Substitutions in a minibinder against the thioredoxin domain of yeast oligosaccharyltransferase subunit 3

An isoleucine stood at the centre of this site, on a short helical turn of the target just ahead of a glycine and a cysteine. The target was the thioredoxin domain of dolichyl-diphosphooligosaccharide--protein glycosyltransferase subunit 3 from Saccharomyces cerevisiae, and its partner was an 84-residue minibinder. All structures and binding outcomes here were computed, and none was measured in an experiment.

Target sequence: LKLANKSPKKIIPLKDSSFENILAPPHENAYIVALFTATAPEIGCSLCLELESEYDTIVASWFDDHPDAKSSNSDTSIFFTKVNLEDPSKTIPKAFQFFQLNNVPRLFIFKPNSPSILDHSVISISTDTGSERMKQIIQAIKQ

Starting binder: NSSEVKRELKREYREAVERRLAGQPQFNPERVVRTFEKGVDKLSDEKARKVLKAFEEIARKYPEPEDYFKFIVAVMQAIRKAKQ

Predicted structure:
């Protein structure tokens, strides 16, 4: 949780050694949002590239409104994380294999007290314009 | 002759990428292909032949659209190995 305050743009990178520990319940009073993306040009995910700045903006705006990382309606905090396939000449991030992801981008929410790391919610990523996509993601997070 | 192996590699890669990304508007197949083609242009014909041989094995191992990430990673690793 403290890693978010030290990370650029307050997004925690999920490394192969840490993603399971970070995402696994329980994480007391904390929802964790995870973006699974691939910005490597060899992959060719145009939507991922558009979403990269949109996610940064959403996170920055959220923390401008919630400097203590807590949601406005509870003592529950929201933390933002990311897994990015940046260099395909290396191995695929283990988180991609763990969740059996065959597509990007994917946006998951992990609840504090869910029964397992596999019991996560999915935020839909719209093919609409970027402004509509950001509105839908922000609305889903505030819920 | 020397450019023939590179042309074949580029053609097969384009076909493989377009097939795997069909119907997936989040991806830009042309960007994937052009990035690969630039990398191939930098290879010697000997290295391009090694990559072509590896590519054909990789395409058989990961034939389906759901294997796209494994396919791309394996191909890029094959290029890295050929440059060593």
């Amino acid at each position: 949780l403290k890693l978010a305050n030290k990370s650029p743009k307050k997004i925690i990178p999920l490394k192969d050694s840490s993603f399971e520990n970070i995402l696994a319940p329980p994480h007391e009073n904390a929802y964790i949002v995870a973006l699974f993306t691939a910005t490597a040009p060899e992959i060719g995910c145009s939507l991922c590239l558009e979403l990269e700045s949109e996610y940064d903006t959403i996170v920055a705006s959220w923390f401008d409104d919630h400097p203590d990382a807590k949601s406005s309606n509870s003592d529950t905090s929201i933390f933002f994380t990311k897994v990015n396939l940046e260099d395909p000449s290396k191995t695929i991030p283990k988180a991609f294999q763990f969740f059996q992801l065959n597509n990007v981008p994917r946006l998951f929410i992990f609840k504090p007290n869910s029964p397992s790391i596999l019991d996560h919610s999915v935020i839909s990523i719209s093919t609409d314009t970027g402004s509509e996509r950001m509105k839908q993601i922000i609305q889903a997070i505030k819920q | 002759n020397s450019s023939e192996v590179k042309r074949e590699l580029k053609r097969e890669y384009r076909e493989a990428v377009e097939r795997r990304l069909a119907g997936q508007p989040q991806f830009n197949p042309e960007r994937v292909v052009r990035t690969f083609e630039k990398g191939v242009d930098k290879l010697s014909d000997e290295k391009a032949r090694k990559v072509l041989k590896a590519f054909e094995e990789i395409a058989r191992k990961y034939p389906e659209p759901e294997d796209y990430f494994k396919f791309i990673v394996a191909v890029m690793q094959a290029i890295r190995k050929a440059k060593q």

In the starting model that isoleucine, target I43, was surrounded by binder F27, Y68, F69 and I72. A binder loop paired its backbone with the target's, Q26 with target S46 and L47, and N28 with target G44. The binder's second helix lay against target E42, while its fourth helix ran from target N102 across to P88 and S89. Each design below was made by substitution in the running best, initially the starting binder, and compared with it.

1. F27Y+V32A+F69I raised computed binding and became the running best. In the binder loop, tyrosine kept the old ring's contacts with target I43, C45 and V104, gave up G44, and added a hydrogen bond to target N103, which binder Q26 stopped bonding. On the second helix, alanine only grazed target P41 through G44, where valine had rested on E42, and binder R31 now reached target G44 and L49. On the fourth helix, isoleucine kept target N103 and V104 but lost I43, F96 and N102. A hydroxyl plausibly suited the polar edge of this hydrophobic patch, but the gain could not be assigned to any one substitution.

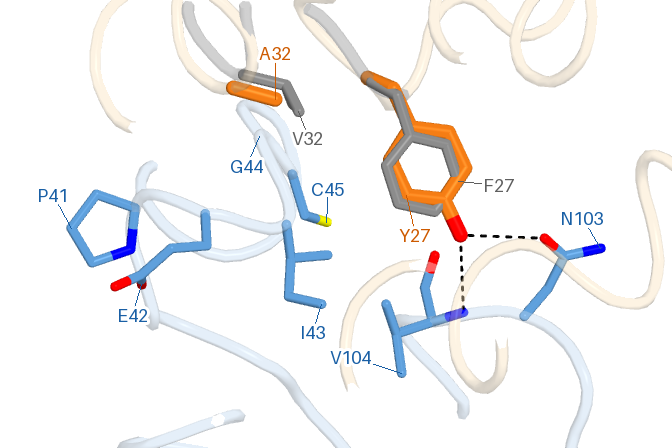
F27Y and V32A beside target P41 through C45, N103 and V104, with old side chains gray, new ones orange and target residues blue. Throughout, dashed lines are the polar contacts of just the one model drawn; the discussion ignores those that don't recur across predictions.

2. With R31V+R80K, computed binding went up slightly, and both substitutions were carried forward. Valine on the second helix still touched target G44 but no longer reached L49. Near the end of the fourth helix, lysine lay against target S89 as arginine had, with the same charge. Neither added a contact, so the interface did not explain the small gain.

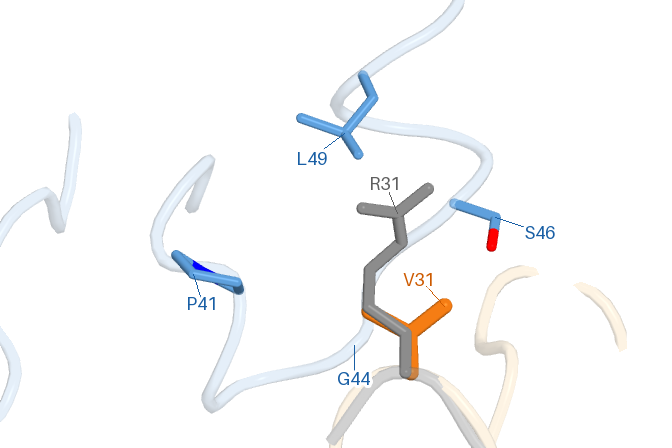
R31V with target P41, G44, S46 and L49.

3. Q77M+K80Q lowered computed binding and was not kept. On the fourth helix, Q77 had touched target S89 and hydrogen-bonded to the backbone of target K90. Methionine spread over S89, K90 and T91 without that bond, while glutamine at 80 lost steady contact with the target. The binder loop also changed its hold, gaining hydrogen bonds to target N103 and a contact with T127, as Y27 let go of target I43, G44 and the V104 backbone. Those losses may have outweighed the gains, though neither substitution was tested alone.

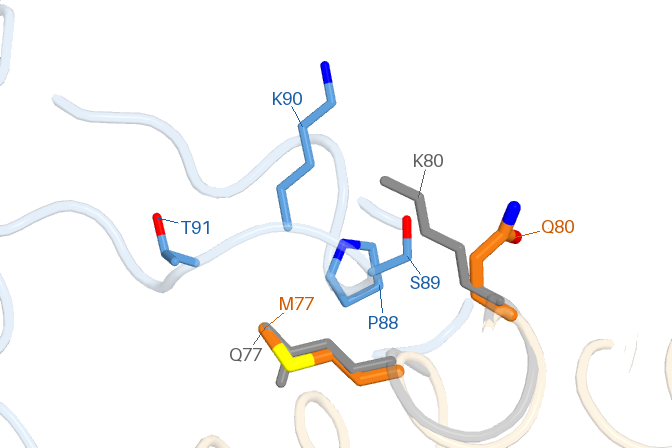
Q77M and K80Q next to target P88, S89, K90 and T91.

4. Q26I sent computed binding down sharply, leaving design 2 as the running best. Like glutamine, isoleucine in this loop position made backbone hydrogen bonds with target S46 and L47 and leaned on L47. The losses appeared elsewhere: binder Y27 no longer bonded to target N103, I69 came off that same residue, and V31 came off target G44, although binder K70 gained target I92. The glutamine side chain therefore seemed to matter, perhaps by helping to seat the loop, in a way its own contacts did not reveal.

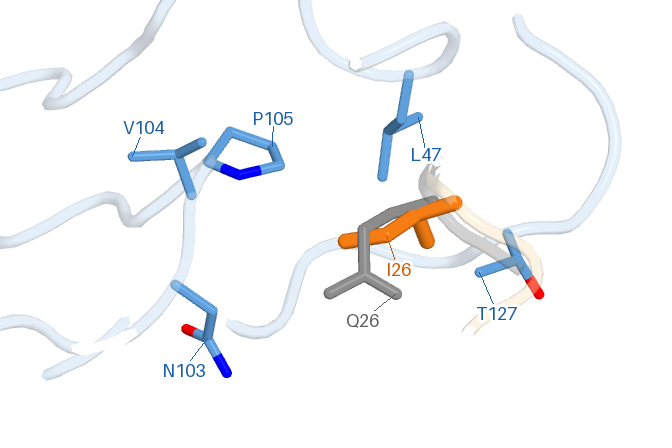
Q26I among target L47, N103, V104, P105 and T127.

5. Computed binding edged up with M76Y, which gave the new running best. Tyrosine on the fourth helix met the same target residues as methionine had, E42, P88 and S89, and binder P25 picked up target T127 across the interface. Aromatic rings often stack well against proline, and a stiffer side chain with a polar tip may have fitted this partly polar spot a little better.

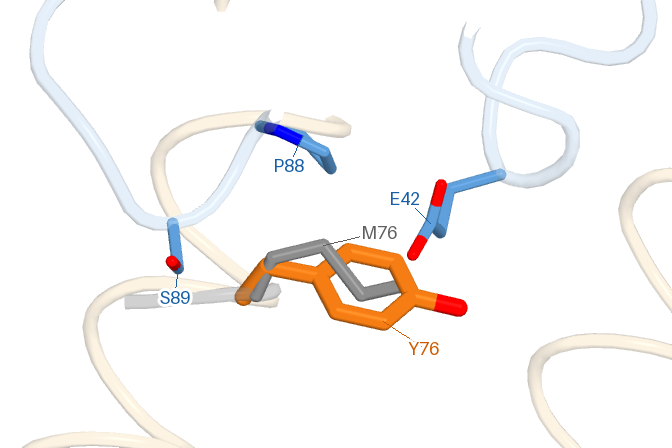
M76Y against target E42, P88 and S89.

6. E66T left computed binding about where it was and was not carried forward. Threonine on the fourth helix touched target N102 just as glutamate had, while binder P25 lost target T127 and binder Y27 lost target I43. The contact with N102 apparently needed neither a negative charge nor a long side chain.

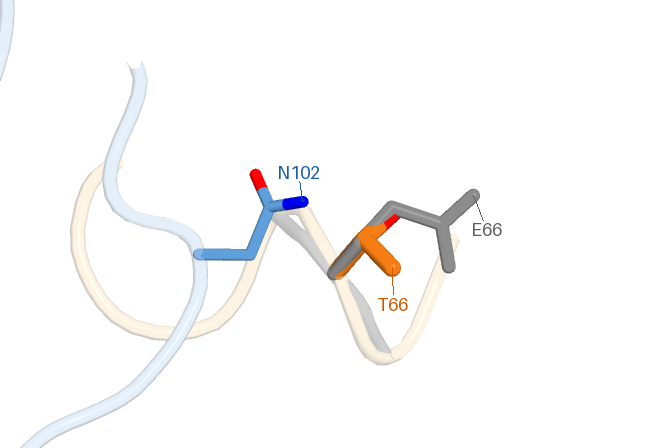
E66T beside target N102.

7. For Q26Y+Y76H, computed binding went down, so design 5 stayed in place. Tyrosine at 26 preserved the loop's backbone pairing, reached target T127 and hydrogen-bonded to the backbone of target I125. Its neighbour Y27, however, lost target I43 and the bond to N103. Histidine at 76 held target E42 and P88 but not S89, which binder K80 now touched. Either a disturbed loop or the smaller ring at 76 could have been responsible.

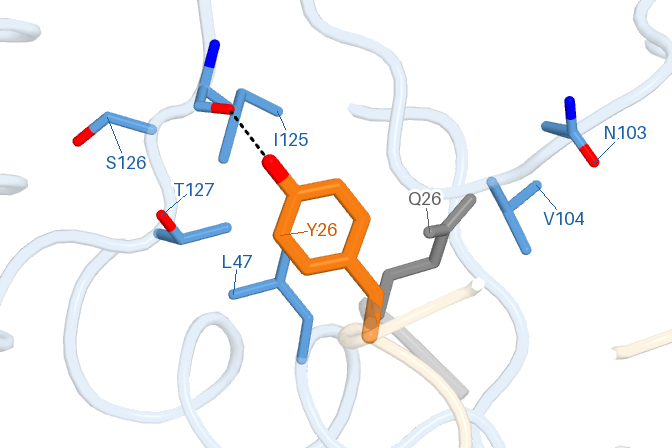
Q26Y with target L47, N103, V104 and I125 through T127.

8. N28D made no appreciable difference to computed binding, and the running best kept its asparagine. Both residues paired with target G44 backbone to backbone. Such a bond does not directly use the side chain, which probably explained why this loop position accepted a charged residue of similar shape.

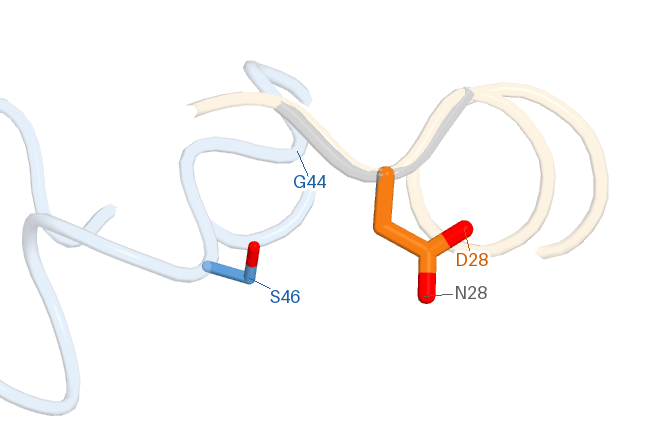
N28D near target G44 and S46.

9. Computed binding fell with K70G+Y76F, and both fourth-helix substitutions were dropped. Lysine had only brushed target I92, and glycine made no lasting contact. Phenylalanine retained target E42, P88 and S89. Elsewhere, amid some gains, binder E66 lost target N102 and Y27 lost its bond to the target V104 backbone. Glycine may have loosened the helix, or the tyrosine hydroxyl may have been useful among polar neighbours, and this design could not separate the two.

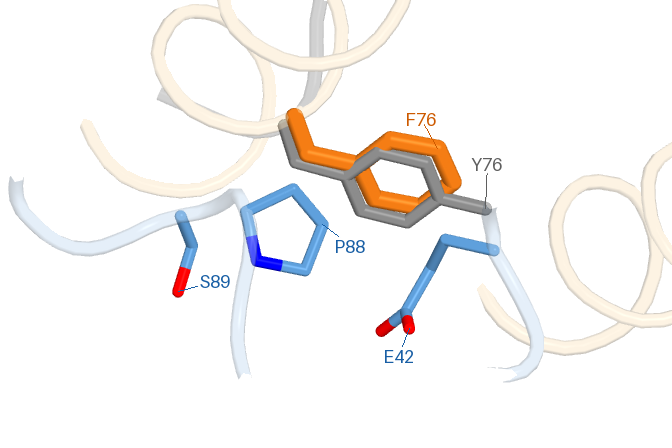
Y76F against target E42, P88 and S89.

10. N28D+F55Y+I69L held computed binding roughly level and was not adopted. Aspartate kept the backbone bond to target G44, and position 55 on the third helix stayed out of the interface. Leucine at 69 added target I43 and F96 to the N103 and V104 contacts of isoleucine, but binder Y27 lost I43 and its bond to the V104 backbone. The two binder side chains may simply have traded places on a shared hydrophobic patch.

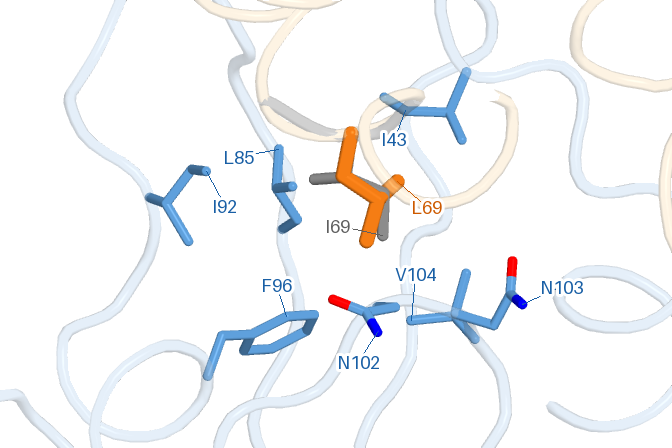
I69L among target I43, L85, I92, F96 and N102 through V104.

11. Y13R+Q26N+I72M brought a large drop in computed binding and was set aside. Position 13 on the first helix only skimmed target E42, before and after. Asparagine at 26 kept the backbone pairing and even added hydrogen bonds to target N103 and the V104 backbone. Methionine at 72 held target I43 but lost E42, and along the same fourth helix I69 lost target N103 and Q77 exchanged target S89 for a bond to the P88 backbone. The shorter amide at 26 and the more flexible chain at 72 were both plausible causes, though neither was isolated.

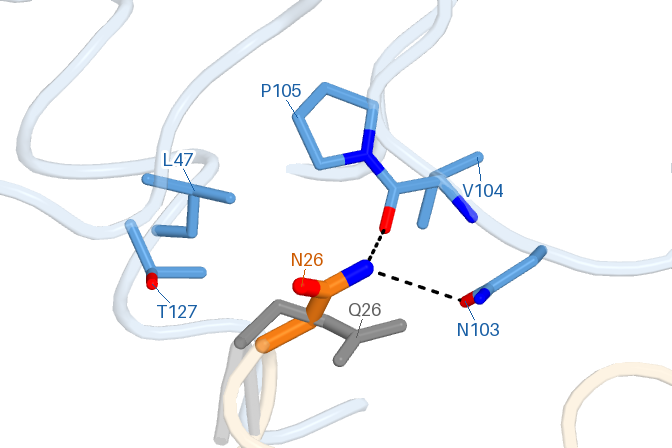
Q26N among target L47, N103, V104, P105 and T127.

12. After A32T+Y68F, computed binding was essentially unchanged, as was the running best. Phenylalanine on the fourth helix still lay against target I43 but, lacking a hydroxyl, could not bond to its backbone. Threonine on the second helix made a hydrogen bond to that backbone, where alanine had hardly made contact. Either one bond replaced the other, or neither counted for much.

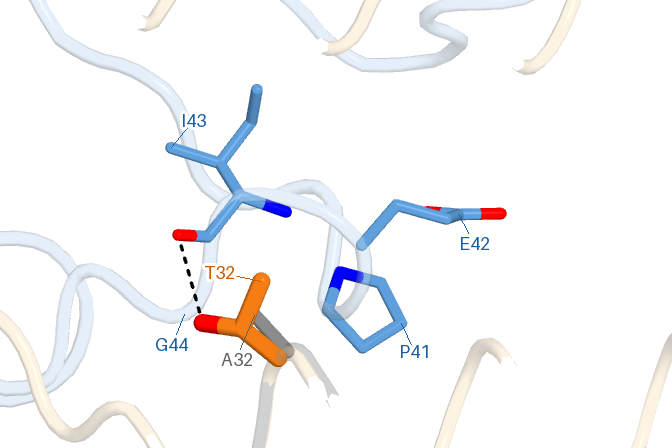
A32T beside target P41, E42, I43 and G44.

13. Y13F+K70G+Q77R moved computed binding neither up nor down to speak of, and was not retained. Positions 13 and 70 lost their glancing contacts with target E42 and I92 respectively, and arginine met target S89 as glutamine had. Glycine at 70 was tolerated here, which hinted that Y76F had been the costlier part of design 9, although the accompanying substitutions could have masked a penalty.

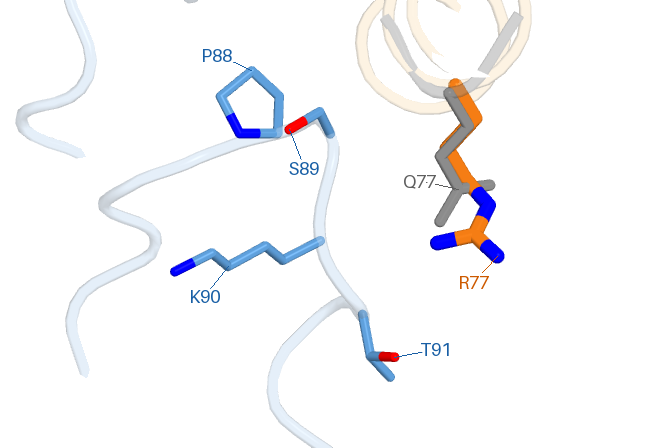
Q77R next to target P88, S89, K90 and T91.

14. Computed binding stayed much the same with N28D+E56R+K83L, so design 5 remained the running best. Aspartate again preserved the backbone bond to target G44. Position 56 on the third helix and position 83 at the end of the fourth had no stable target contact in either form, which probably explained why reversing one charge and removing another mattered so little.

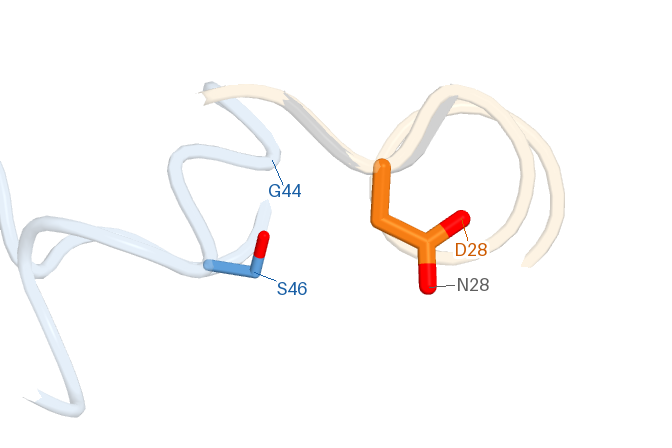
N28D with target G44 and S46.

15. With Y27T+K70M+I72K, computed binding went far down, and the design was discarded. The binder could not be placed reliably on the target, so there were no new contacts to read. Previously Y27 had covered target I43, C45 and V104 and bonded to N103 and the V104 backbone, I72 had rested on target E42 and I43, and K70 had been marginal. Removing the ring while putting a charge beside I43 could well have broken up the hydrophobic centre of the interface, but each substitution's share was unknown.

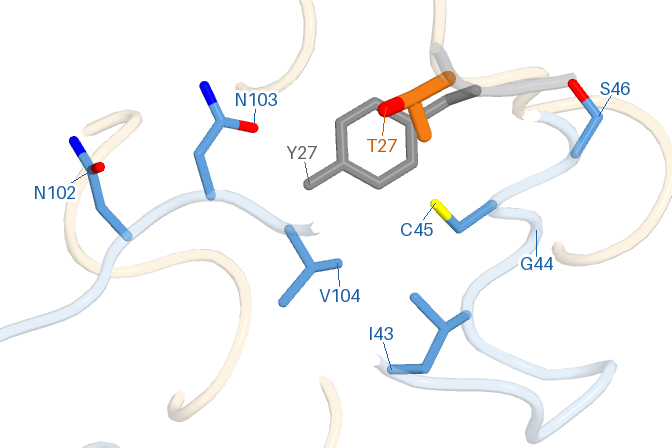
Y27T with target I43 through S46 and N102 through V104.

16. Y68V+I72F+Y76K cut computed binding steeply and was not kept. All three lay on the fourth helix. Valine at 68 lost target I43 altogether and only grazed N102. Phenylalanine at 72 kept target E42 and I43, and lysine at 76 kept the tyrosine's contacts while adding a salt bridge to target E42. Meanwhile binder Y27 lost I43 and its bond to the target V104 backbone, and I69 came off V104. Poorer packing around I43 was a likely cause, and the salt bridge did not rescue the combination.

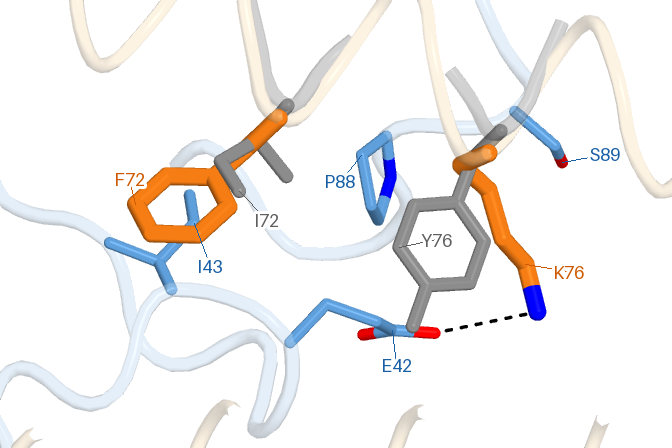
Y76K and I72F against target E42, I43, P88 and S89.

17. Y68F alone left computed binding about equal, and the running best kept its tyrosine. The ring stayed against target I43, and only the hydrogen bond to that residue's backbone disappeared. With no threonine at 32 to compensate as it might have in design 12, this suggested that the hydroxyl was dispensable and that a bare ring served equally well.

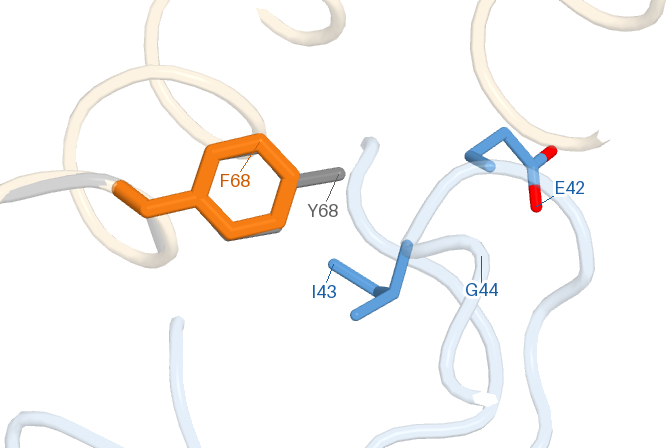
Y68F beside target E42, I43 and G44.

The best design overall was design 5, which carried F27Y+R31V+V32A+F69I+M76Y+R80K. Its computed binding was far above that of the starting binder, and its interface was predicted with confidence.

Final binder: NSSEVKRELKREYREAVERRLAGQPQYNPEVAVRTFEKGVDKLSDEKARKVLKAFEEIARKYPEPEDYIKFIVAVYQAIKKAKQ

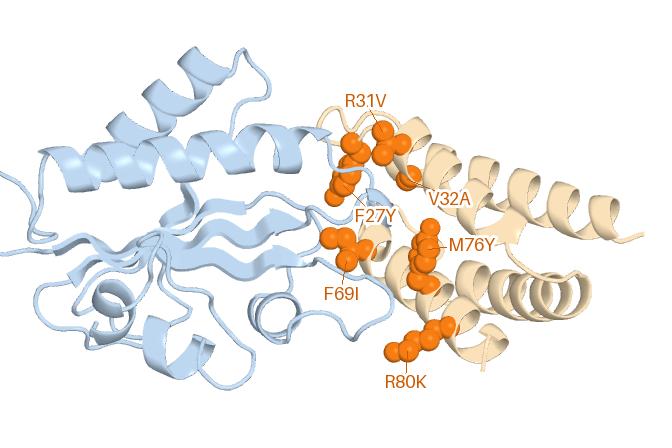
The whole final complex, with the target pale blue, the binder pale orange and the side chains that differ from the start shown as orange spheres.

The predictions favored a binder that enclosed target I43 in hydrophobic side chains while pairing a loop backbone with target G44, S46 and L47. In that loop they preferred glutamine at 26, since every design that replaced it lost computed binding, even with the backbone bonds intact. Around I43 they favored tyrosine at 27, which also bonded to target N103 and V104, either tyrosine or phenylalanine at 68, and isoleucine at 72, with isoleucine or leucine at 69 against target V104. The evidence for 27, 69 and 72 came only from combined substitutions. At 76, facing target E42, P88 and S89, tyrosine was slightly better than methionine.

Binder positions 28, 32 and 66, and those away from the interface, accepted the alternatives tried. What the predictions argued against was replacing Q26, and combinations that removed the ring at 27 or 68 while changing I72. Added hydrogen bonds or a salt bridge did not make up for such changes, and the favored design kept both the loop and the packing around target I43 in place.